The target is a PA2169 family four-helix-bundle protein from Betaproteobacteria.

Target sequence: MNNEEIITALNHLIEICKDGEYGFNECARHTSTSGLSQVLQLRAVASQRAADELQALVQEHGGTPERHGSLIGAVHRGWVTVRSGLSSNDDLAMLEECERGEDRAEREYGKALGLELPEPVREVVIRQYESLISHHDQIRSLRDMRKAA

Starting nanobody sequence, numbered sequentially rather than by an antibody scheme: EVQLVESGGGLVQPGGSLRLSCAASGVTSSDNIMGWFRQAPGKGREFVATHVLRSSSGRTNYADSVKGRFTISRDNAGNSVYLQMNSLRAEDTAVYYCLFIRRSSGYGAARAQYWGQGTQVTVSS

A model of the two together, with the target as the first chain:
Amino acid sequence: MNNEEIITALNHLIEICKDGEYGFNECARHTSTSGLSQVLQLRAVASQRAADELQALVQEHGGTPERHGSLIGAVHRGWVTVRSGLSSNDDLAMLEECERGEDRAEREYGKALGLELPEPVREVVIRQYESLISHHDQIRSLRDMRKAA
Amino acid sequence: EVQLVESGGGLVQPGGSLRLSCAASGVTSSDNIMGWFRQAPGKGREFVATHVLRSSSGRTNYADSVKGRFTISRDNAGNSVYLQMNSLRAEDTAVYYCLFIRRSSGYGAARAQYWGQGTQVTVSS
Repeated sequence: MNNEEIITALNHLIEICKDGEYGFNECARHTSTSGLSQVLQLRAVASQRAADELQALVQEHGGTPERHGSLIGAVHRGWVTVRSGLSSNDDLAMLEECERGEDRAEREYGKALGLELPEPVREVVIRQYESLISHHDQIRSLRDMRKAA
Repeated sequence: EVQLVESGGGLVQPGGSLRLSCAASGVTSSDNIMGWFRQAPGKGREFVATHVLRSSSGRTNYADSVKGRFTISRDNAGNSVYLQMNSLRAEDTAVYYCLFIRRSSGYGAARAQYWGQGTQVTVSS
């Protein structure tokens, strides 16, 4: 892959991370359960940190890092419900929204692994993918617990 | 060292079915990610499906172009991954590659990505 292709792939993942940062923060704001709010806030911080790391890689490859998520009017196929105004007292709906966002992020990281990324870049993307999978498992477990209740 | 062997490719008519298999050897962890990618002539390598083994409940993801037609699955030992491809279309013609990713048990361990040799799938009347 040339640098332009690498930069394009990284900027796409940055967009995914910034969308997640926004989505998890919004979900955290709309839940009345303080323990859940804290979990979602930590996930938003993790998304921000992941974006920061990818932005540094873009700069190392001579690119201009993406600084924002998707266009404001298109929050993002996995975070649509957050934009449409979730009820603050529906933790199950909140967790289902979070899982949709994690599904999309996991899929887009998976797509990036099919690219012929340079080893230092690939190592970062794999590590972030593994972290995303672990957090997705946590969100899914919390949602499933609420469905069973 | 992980080695991947794909099989099950071939020539099939539109609307037909094929089942791809990928056997992984040299696997020392039961916690891994396996998947399928494909490369059509003159195109880049395209995501098809992934399966996360032995995370909390097992999870699959599919490209939008194959949802409802393709199903990824694993054997009980988790060393093989399968792709059941139904309702095949001409645009599914590609070399299909198996992907294996060892989930690291620590930050010093090698996070290794392995690819198979590919198996040709041709959908033609």

All structures and changes in binding described here are computational predictions, and none has been checked by experiment.

What does S57R do to the starting design, where Ser57 in the binder's CDR2 loop hydrogen-bonds to target Arg140?

Result: The variant probably ranks worse, so the starting design remains the baseline. Arg57 finds no stable partner, and the binder shifts on the target, gaining some contacts and losing others. A long, positive side chain may be hard to accommodate beside the positive Arg140.

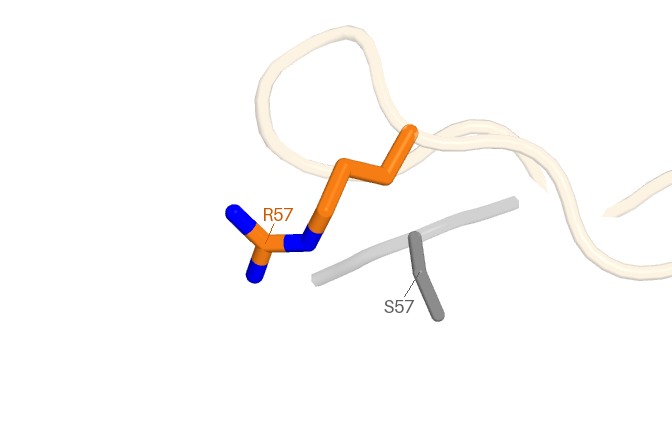
S57R is shown with the old binder laid onto the new pose, the old side chain gray and the new one orange; target residues, blue in close-ups, are too distant to appear here. The close-ups each come from a single predicted structure, whose polar contacts are dashed; the description keeps to bonds found in a majority of the models.

Binder Arg59, in CDR2, forms salt bridges with target Glu106 and Asp137 and hydrogen bonds with His136 and the Ile133 backbone, while Arg102 in CDR3 only grazes target Glu130. What happens with R59Q and R102L together?

Result: The pair is computed to be strongly unfavorable and is dropped. The binder can no longer be placed reliably on the target. Neutral glutamine cannot form the two salt bridges, which is a plausible cause, although the effects of the swaps cannot be separated.

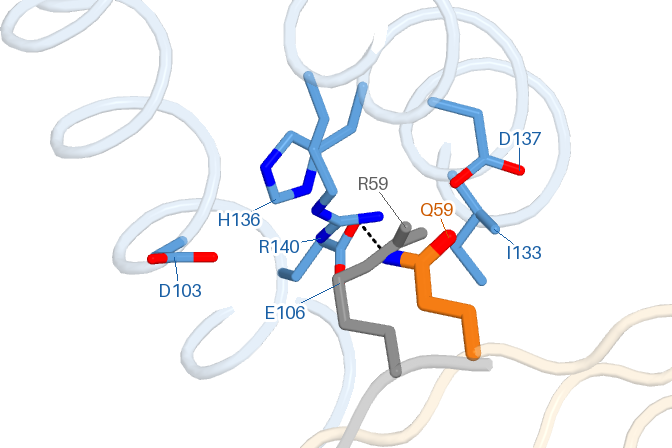
R59Q is shown with target Asp103, Glu106, Ile133, His136, Asp137 and Arg140.

How do R54T and R103F fare together? Binder Arg54, in CDR2, has no lasting contact with the target, and Arg103, in CDR3, lies against target Ile133 and hydrogen-bonds to Ser134.

Result: The modelled interface improves, and both swaps enter the baseline. Thr54 hydrogen-bonds to target Asp137, as binder Ser56 and Ser57 now do too. Phe103 rests against target Tyr129, Glu130 and Ile133, though binder Ile101 loses touch with Tyr129. Small hydroxyl groups seem to suit the aspartate, and an aromatic ring the largely hydrophobic patch, but neither swap can take the credit alone.

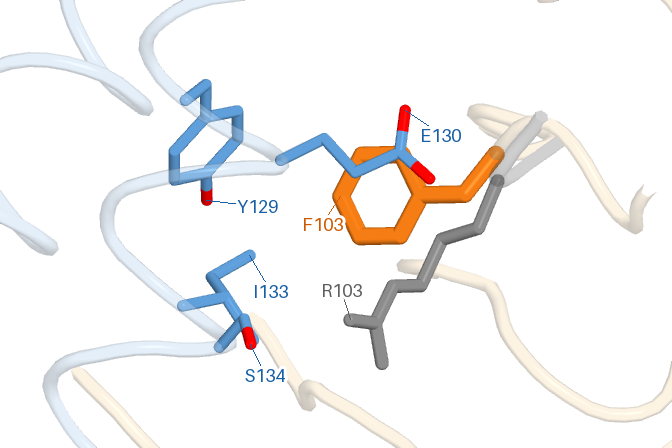
R103F is shown with target Tyr129, Glu130, Ile133 and Ser134.

What is the effect of R111K in CDR3, where binder Arg111 lies along target Ile126 and Arg127 and forms a salt bridge with Glu130?

Result: This variant ranks worse, and Arg111 stays. Lys111 holds no consistent contact, and binder Phe103 and Gln113 lose their packing against target Tyr129 and Arg122, respectively. Positive charge alone appears insufficient. Arginine's longer reach and flat guanidinium group probably let it pack and pair with the glutamate at once.

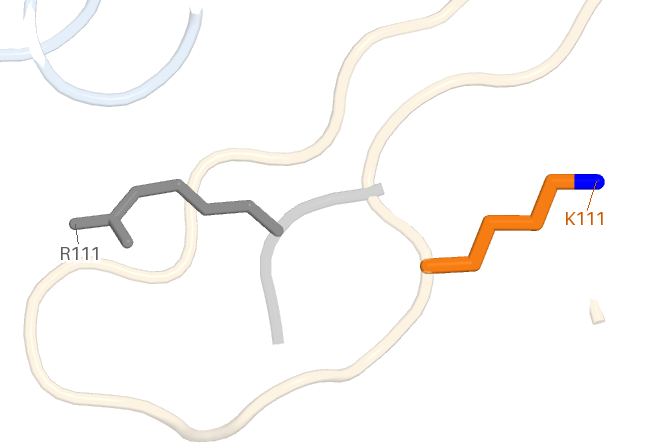
R111K is shown with the old binder laid onto the new pose and no target residue near enough to draw.

Binder Ser56, in CDR2, hydrogen-bonds to target Asp137. What does S56N change?

Result: The swap is predicted to be harmless but brings no clear gain, so Ser56 is retained. Asn56 only brushes Asp137, and a few packing contacts rearrange elsewhere. This hydrogen bond may be dispensable because other CDR2 residues also engage the aspartate.

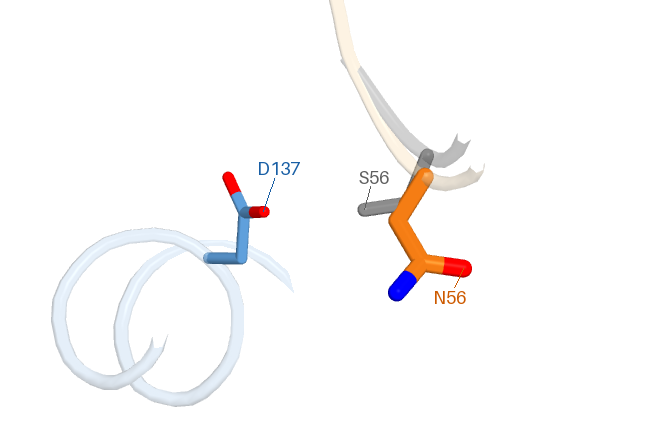
S56N is shown beside target Asp137.

What follows from I101L in CDR3, where binder Ile101 sits against target Leu113?

Result: The swap is computed to be favorable and joins the baseline. Leu101 reaches target Ile126 and Tyr129 as well as Leu113, and binder Phe37 and Leu99 also come to rest on Leu113. In exchange, binder Phe103 and Gln113 give up packing against target Tyr129 and Arg122. Leucine is the same size as isoleucine but branches farther from the backbone, a shape that likely fits this hydrophobic surface better.

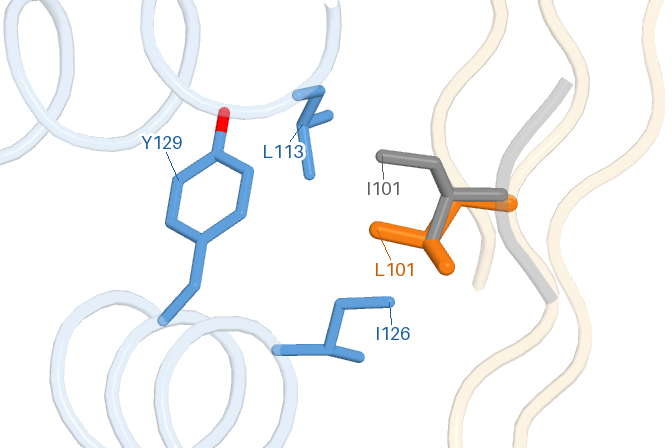
I101L is shown with target Leu113, Ile126 and Tyr129.

In the baseline, binder Phe103 now touches target Glu130 and Ile133. How does the design respond to F103G?

Result: The modelled interface deteriorates sharply, and Phe103 is kept. Gly103 hardly reaches Glu130, and the binder moves, losing contacts that include the hydrogen bond from its Thr54 to target Asp137. A substantial side chain here probably both covers Ile133 and steadies the binder's orientation. Glycine may also loosen the loop.

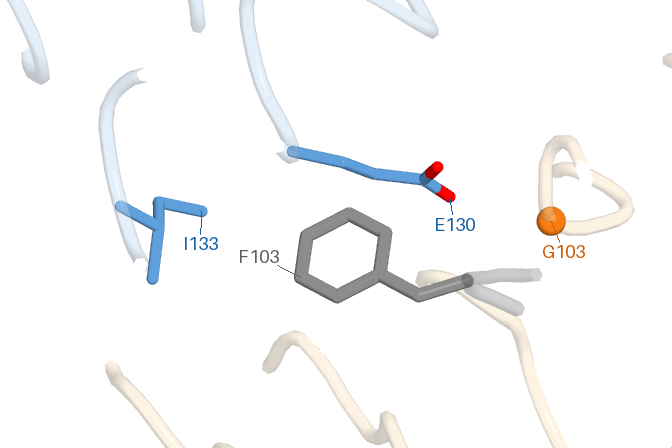
F103G is shown with target Glu130 and Ile133.

What about S57A combined with F103L, given that binder Ser57 hydrogen-bonds to target Asp137 and binder Phe103 leans on target Glu130 and Ile133?

Result: The variant ranks about level with the baseline and is not adopted. Ala57 makes only glancing contact with Asp137, while Leu103 still covers Ile133. The backbone of binder Ser104 loses a hydrogen bond to Glu130. Unless the swaps offset each other, this suggests that the Ser57 hydroxyl is optional and that leucine can stand in for the ring.

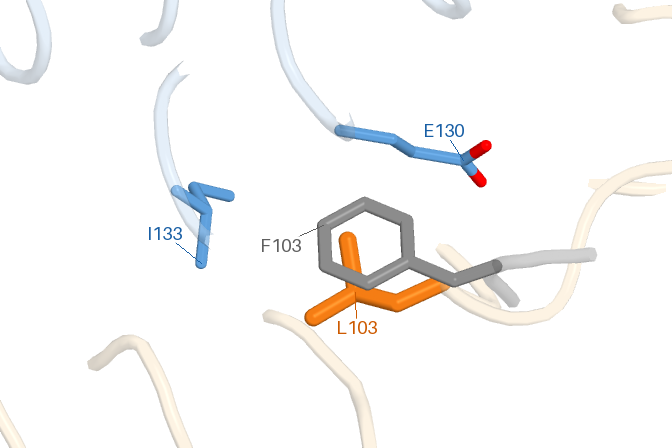
F103L is shown with target Glu130 and Ile133.

Binder Thr54 hydrogen-bonds to target Asp137, and binder Phe103 still meets target Glu130 and Ile133. Where does a variant with T54S and F103V rank?

Result: It ranks far worse, leaving the baseline unchanged. Ser54 keeps the hydrogen bond and Val103 still touches Ile133, but binder Ser57 lets go of Asp137, and binder Arg111 no longer lies against target Ile126 and Arg127. Valine may be too short to replace phenylalanine, though losing the threonine methyl group could also contribute.

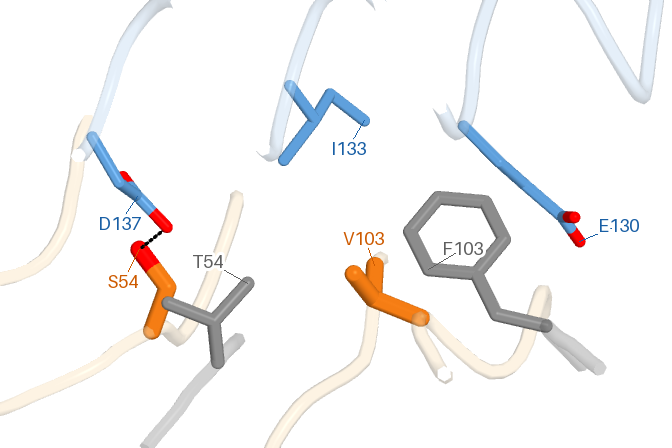
F103V and T54S are shown with target Glu130, Ile133 and Asp137.

What does I33T do in CDR1, where binder Ile33 contacts target Tyr129 and Ile133?

Result: The swap is predicted to be helpful and is carried forward. Thr33 leaves Ile133 but stays against Tyr129 and adds a hydrogen bond to it. Binder Phe103 regains its contact with that tyrosine, while binder Ser57 loses its bond to target Asp137. Threonine probably suits the mixed character of tyrosine, offering a methyl group for packing and a hydroxyl for hydrogen bonding.

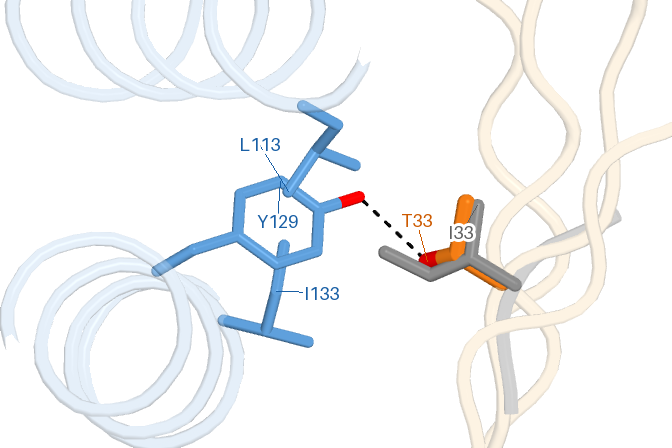
I33T is shown with target Leu113, Tyr129 and Ile133.

Binder Arg59 now lies against target Glu106, His136 and Arg140 and forms salt bridges with Glu106 and Asp137, with its positive charge close to that of Arg140. What comes of R59L?

Result: The swap is computed to be highly unfavorable and is discarded. No dependable binding arrangement emerges. Leucine removes the like-charge pairing but also both salt bridges, which presumably matter much more.

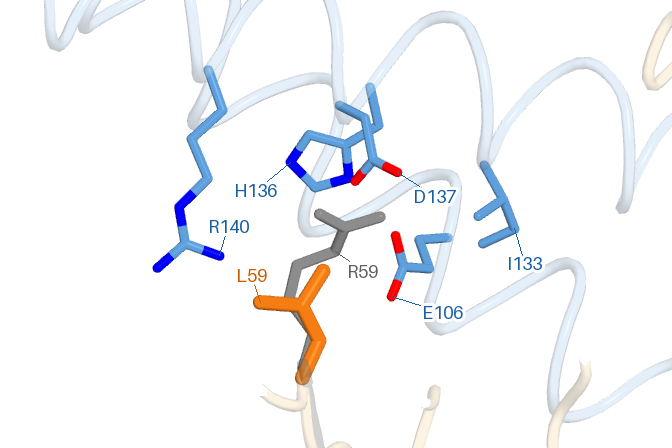
The R59L variant is laid onto the earlier design's pose, with target Glu106, Ile133, His136, Asp137 and Arg140.

How does L101V fare, with binder Leu101 nestled among target Leu113, Ile126 and Tyr129?

Result: It ranks far worse, so Leu101 remains. The modelled complex is too uncertain for its contacts to be read. Valine branches next to the backbone, as isoleucine does, and is a carbon smaller, so it probably cannot span the three target residues.

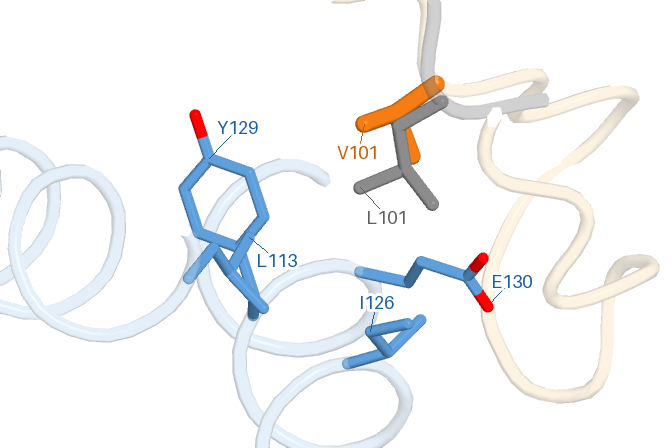
L101V is shown with target Leu113, Ile126, Tyr129 and Glu130.

What if R59Y puts an aromatic ring in place of the binder arginine that links target Glu106 and Asp137?

Result: The swap is predicted to be very harmful, and the baseline stands. The binder has no well-defined position on the target. Tyrosine offers a flat surface and a hydrogen-bonding group, but it is uncharged and seems unable to satisfy two carboxylates.

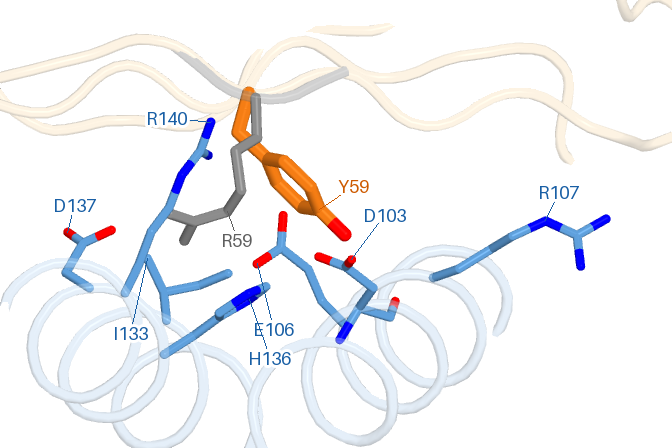
The R59Y variant is laid onto the earlier design's pose, with target residues including Glu106, His136, Asp137 and Arg140.

And what does R59K do at the same binder position, where arginine pairs with target Glu106 and Asp137 and rests on His136?

Result: The modelled interface deteriorates severely, so Arg59 stays. Although the charge is preserved, no trustworthy placement is found. Lysine's single amino group probably cannot bridge two acids as arginine's broad guanidinium does with its several hydrogen-bond donors.

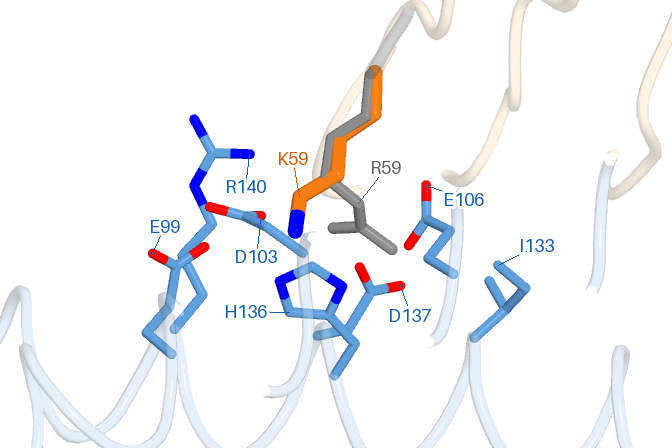
The R59K variant is laid onto the earlier design's pose, with target residues including Glu106, His136, Asp137 and Arg140.

What happens when R59K is paired with Q113D? Binder Arg59 bridges target Glu106 and Asp137, and Gln113, in CDR3, hydrogen-bonds to target Arg122 and the backbone of target Leu113.

Result: The variant ranks far worse, and neither swap is kept. Again the binder cannot be positioned with confidence. Aspartate could in principle pair with Arg122, but it does not rescue the design. Since R59K alone is already very unfavorable, little can be concluded about Q113D itself.

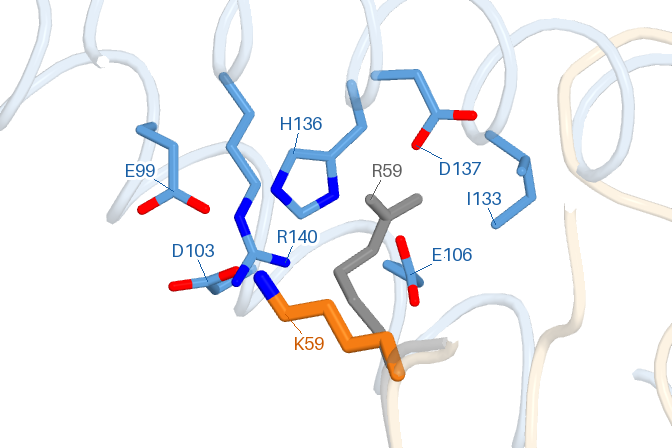
R59K is shown in the double variant laid onto the earlier design's pose, with target residues including Glu106, His136 and Asp137.

Binder Arg111 combines packing against target Ile126 and Arg127 with a salt bridge to Glu130. How does R111L compare?

Result: It is computed to be strongly unfavorable and is set aside. Leu111 makes no persistent contact with the target. Binder Thr33 stops packing against target Tyr129, although binder Ser57 regains its bond to target Asp137. Leucine likely lacks the reach for this site, and it cannot form the salt bridge.

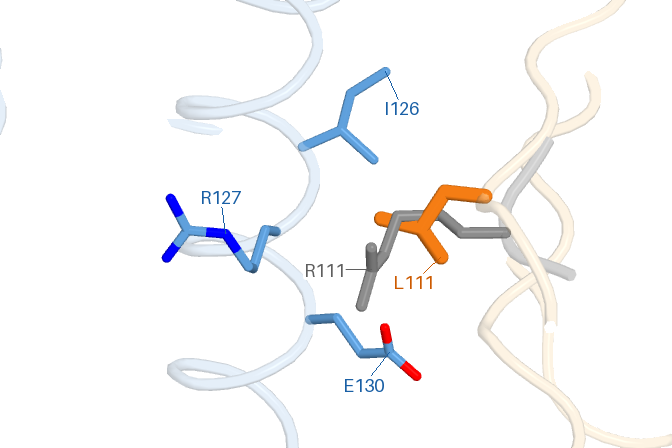
R111L is shown with target Ile126, Arg127 and Glu130.

What do R59F and L99F do together, where binder Arg59 pairs with target Glu106 and Asp137, and Leu99, in CDR3, touches target Leu113?

Result: The combination is predicted to be very harmful and is not retained. It yields no reliable model of the complex. Losing the arginine could be explanation enough, given the other swaps at position 59, so whether position 99 accepts a ring remains open.

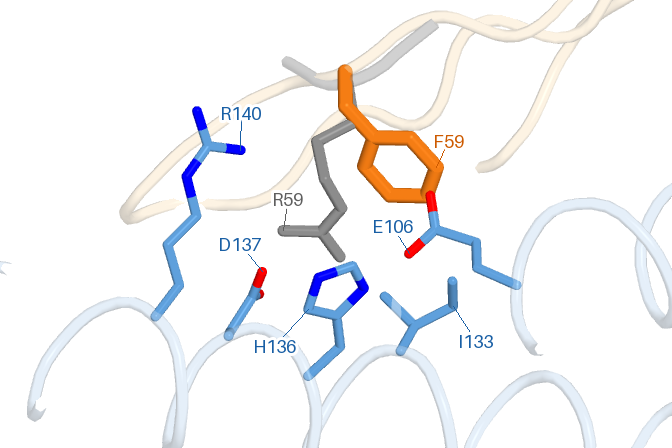
R59F is shown in the variant laid onto the earlier design's pose, with target Glu106, Ile133, His136, Asp137 and Arg140.

What is the effect of R111G on the binder side chain that meets target Ile126, Arg127 and Glu130?

Result: The variant ranks far worse, and Arg111 is kept. Gly111 has no stable contact, and the binder shifts position. Together with the lysine and leucine variants, this suggests that arginine's combination of length, shape and charge helps anchor CDR3.

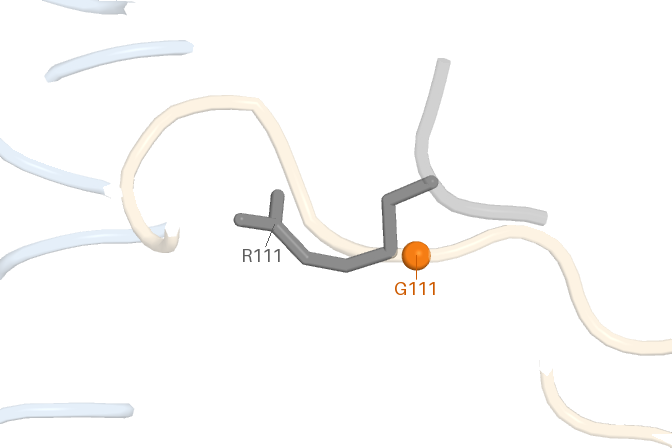
R111G is shown with the old binder laid onto the new pose and no target residue near enough to draw.

Which design ranks best overall?

Result: The nanobody carrying I33T, R54T, I101L and R103F comes out on top. It ranks far better than the starting design, and its interface is predicted with confidence.

Final sequence: EVQLVESGGGLVQPGGSLRLSCAASGVTSSDNTMGWFRQAPGKGREFVATHVLTSSSGRTNYADSVKGRFTISRDNAGNSVYLQMNSLRAEDTAVYYCLFLRFSSGYGAARAQYWGQGTQVTVSS

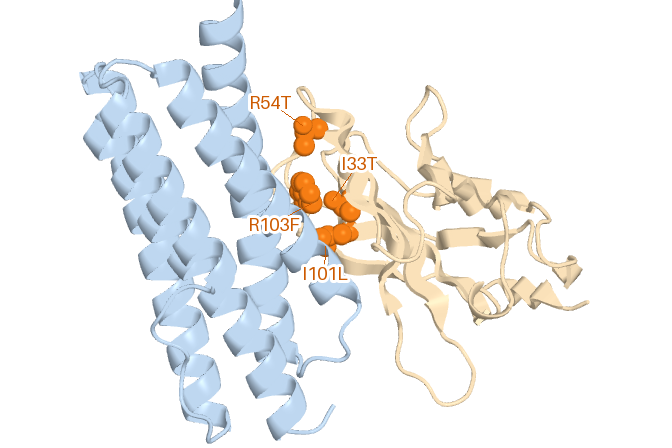
The whole final complex is shown with the target pale blue, the binder pale orange and the side chains that differ from the start as orange spheres.

What does this target want from a binder?

Result: The predictions favor two binder arginines facing acids on the target's helices, with Arg59 between Glu106 and Asp137 and Arg111 beside Glu130. Every variant that replaces either ranks worse, even with lysine.

They also favor well-fitted hydrophobic side chains over target Leu113, Ile126, Tyr129 and Ile133. At binder position 101, leucine ranks above isoleucine and far above valine. Position 103 appears to need a sizeable nonpolar group, such as phenylalanine or possibly leucine. Threonine is preferred to isoleucine at position 33, where it both touches and hydrogen-bonds to target Tyr129.

Around target Asp137, the best model uses small polar residues, binder Thr54 and Ser56. The benefit of Thr54 is never isolated, and the serines at binder positions 56 and 57 each seem replaceable by a modest, neutral side chain. Framework residues Phe37, Phe47 and Trp115 cover the target's surface at Lys111, Leu113 and Gly114, but their preferences are untested.

The predictions argue against replacing either anchoring arginine, against shrinking binder position 101 or 103 to valine size or below, and, less certainly, against placing an arginine at position 57, near target Arg140.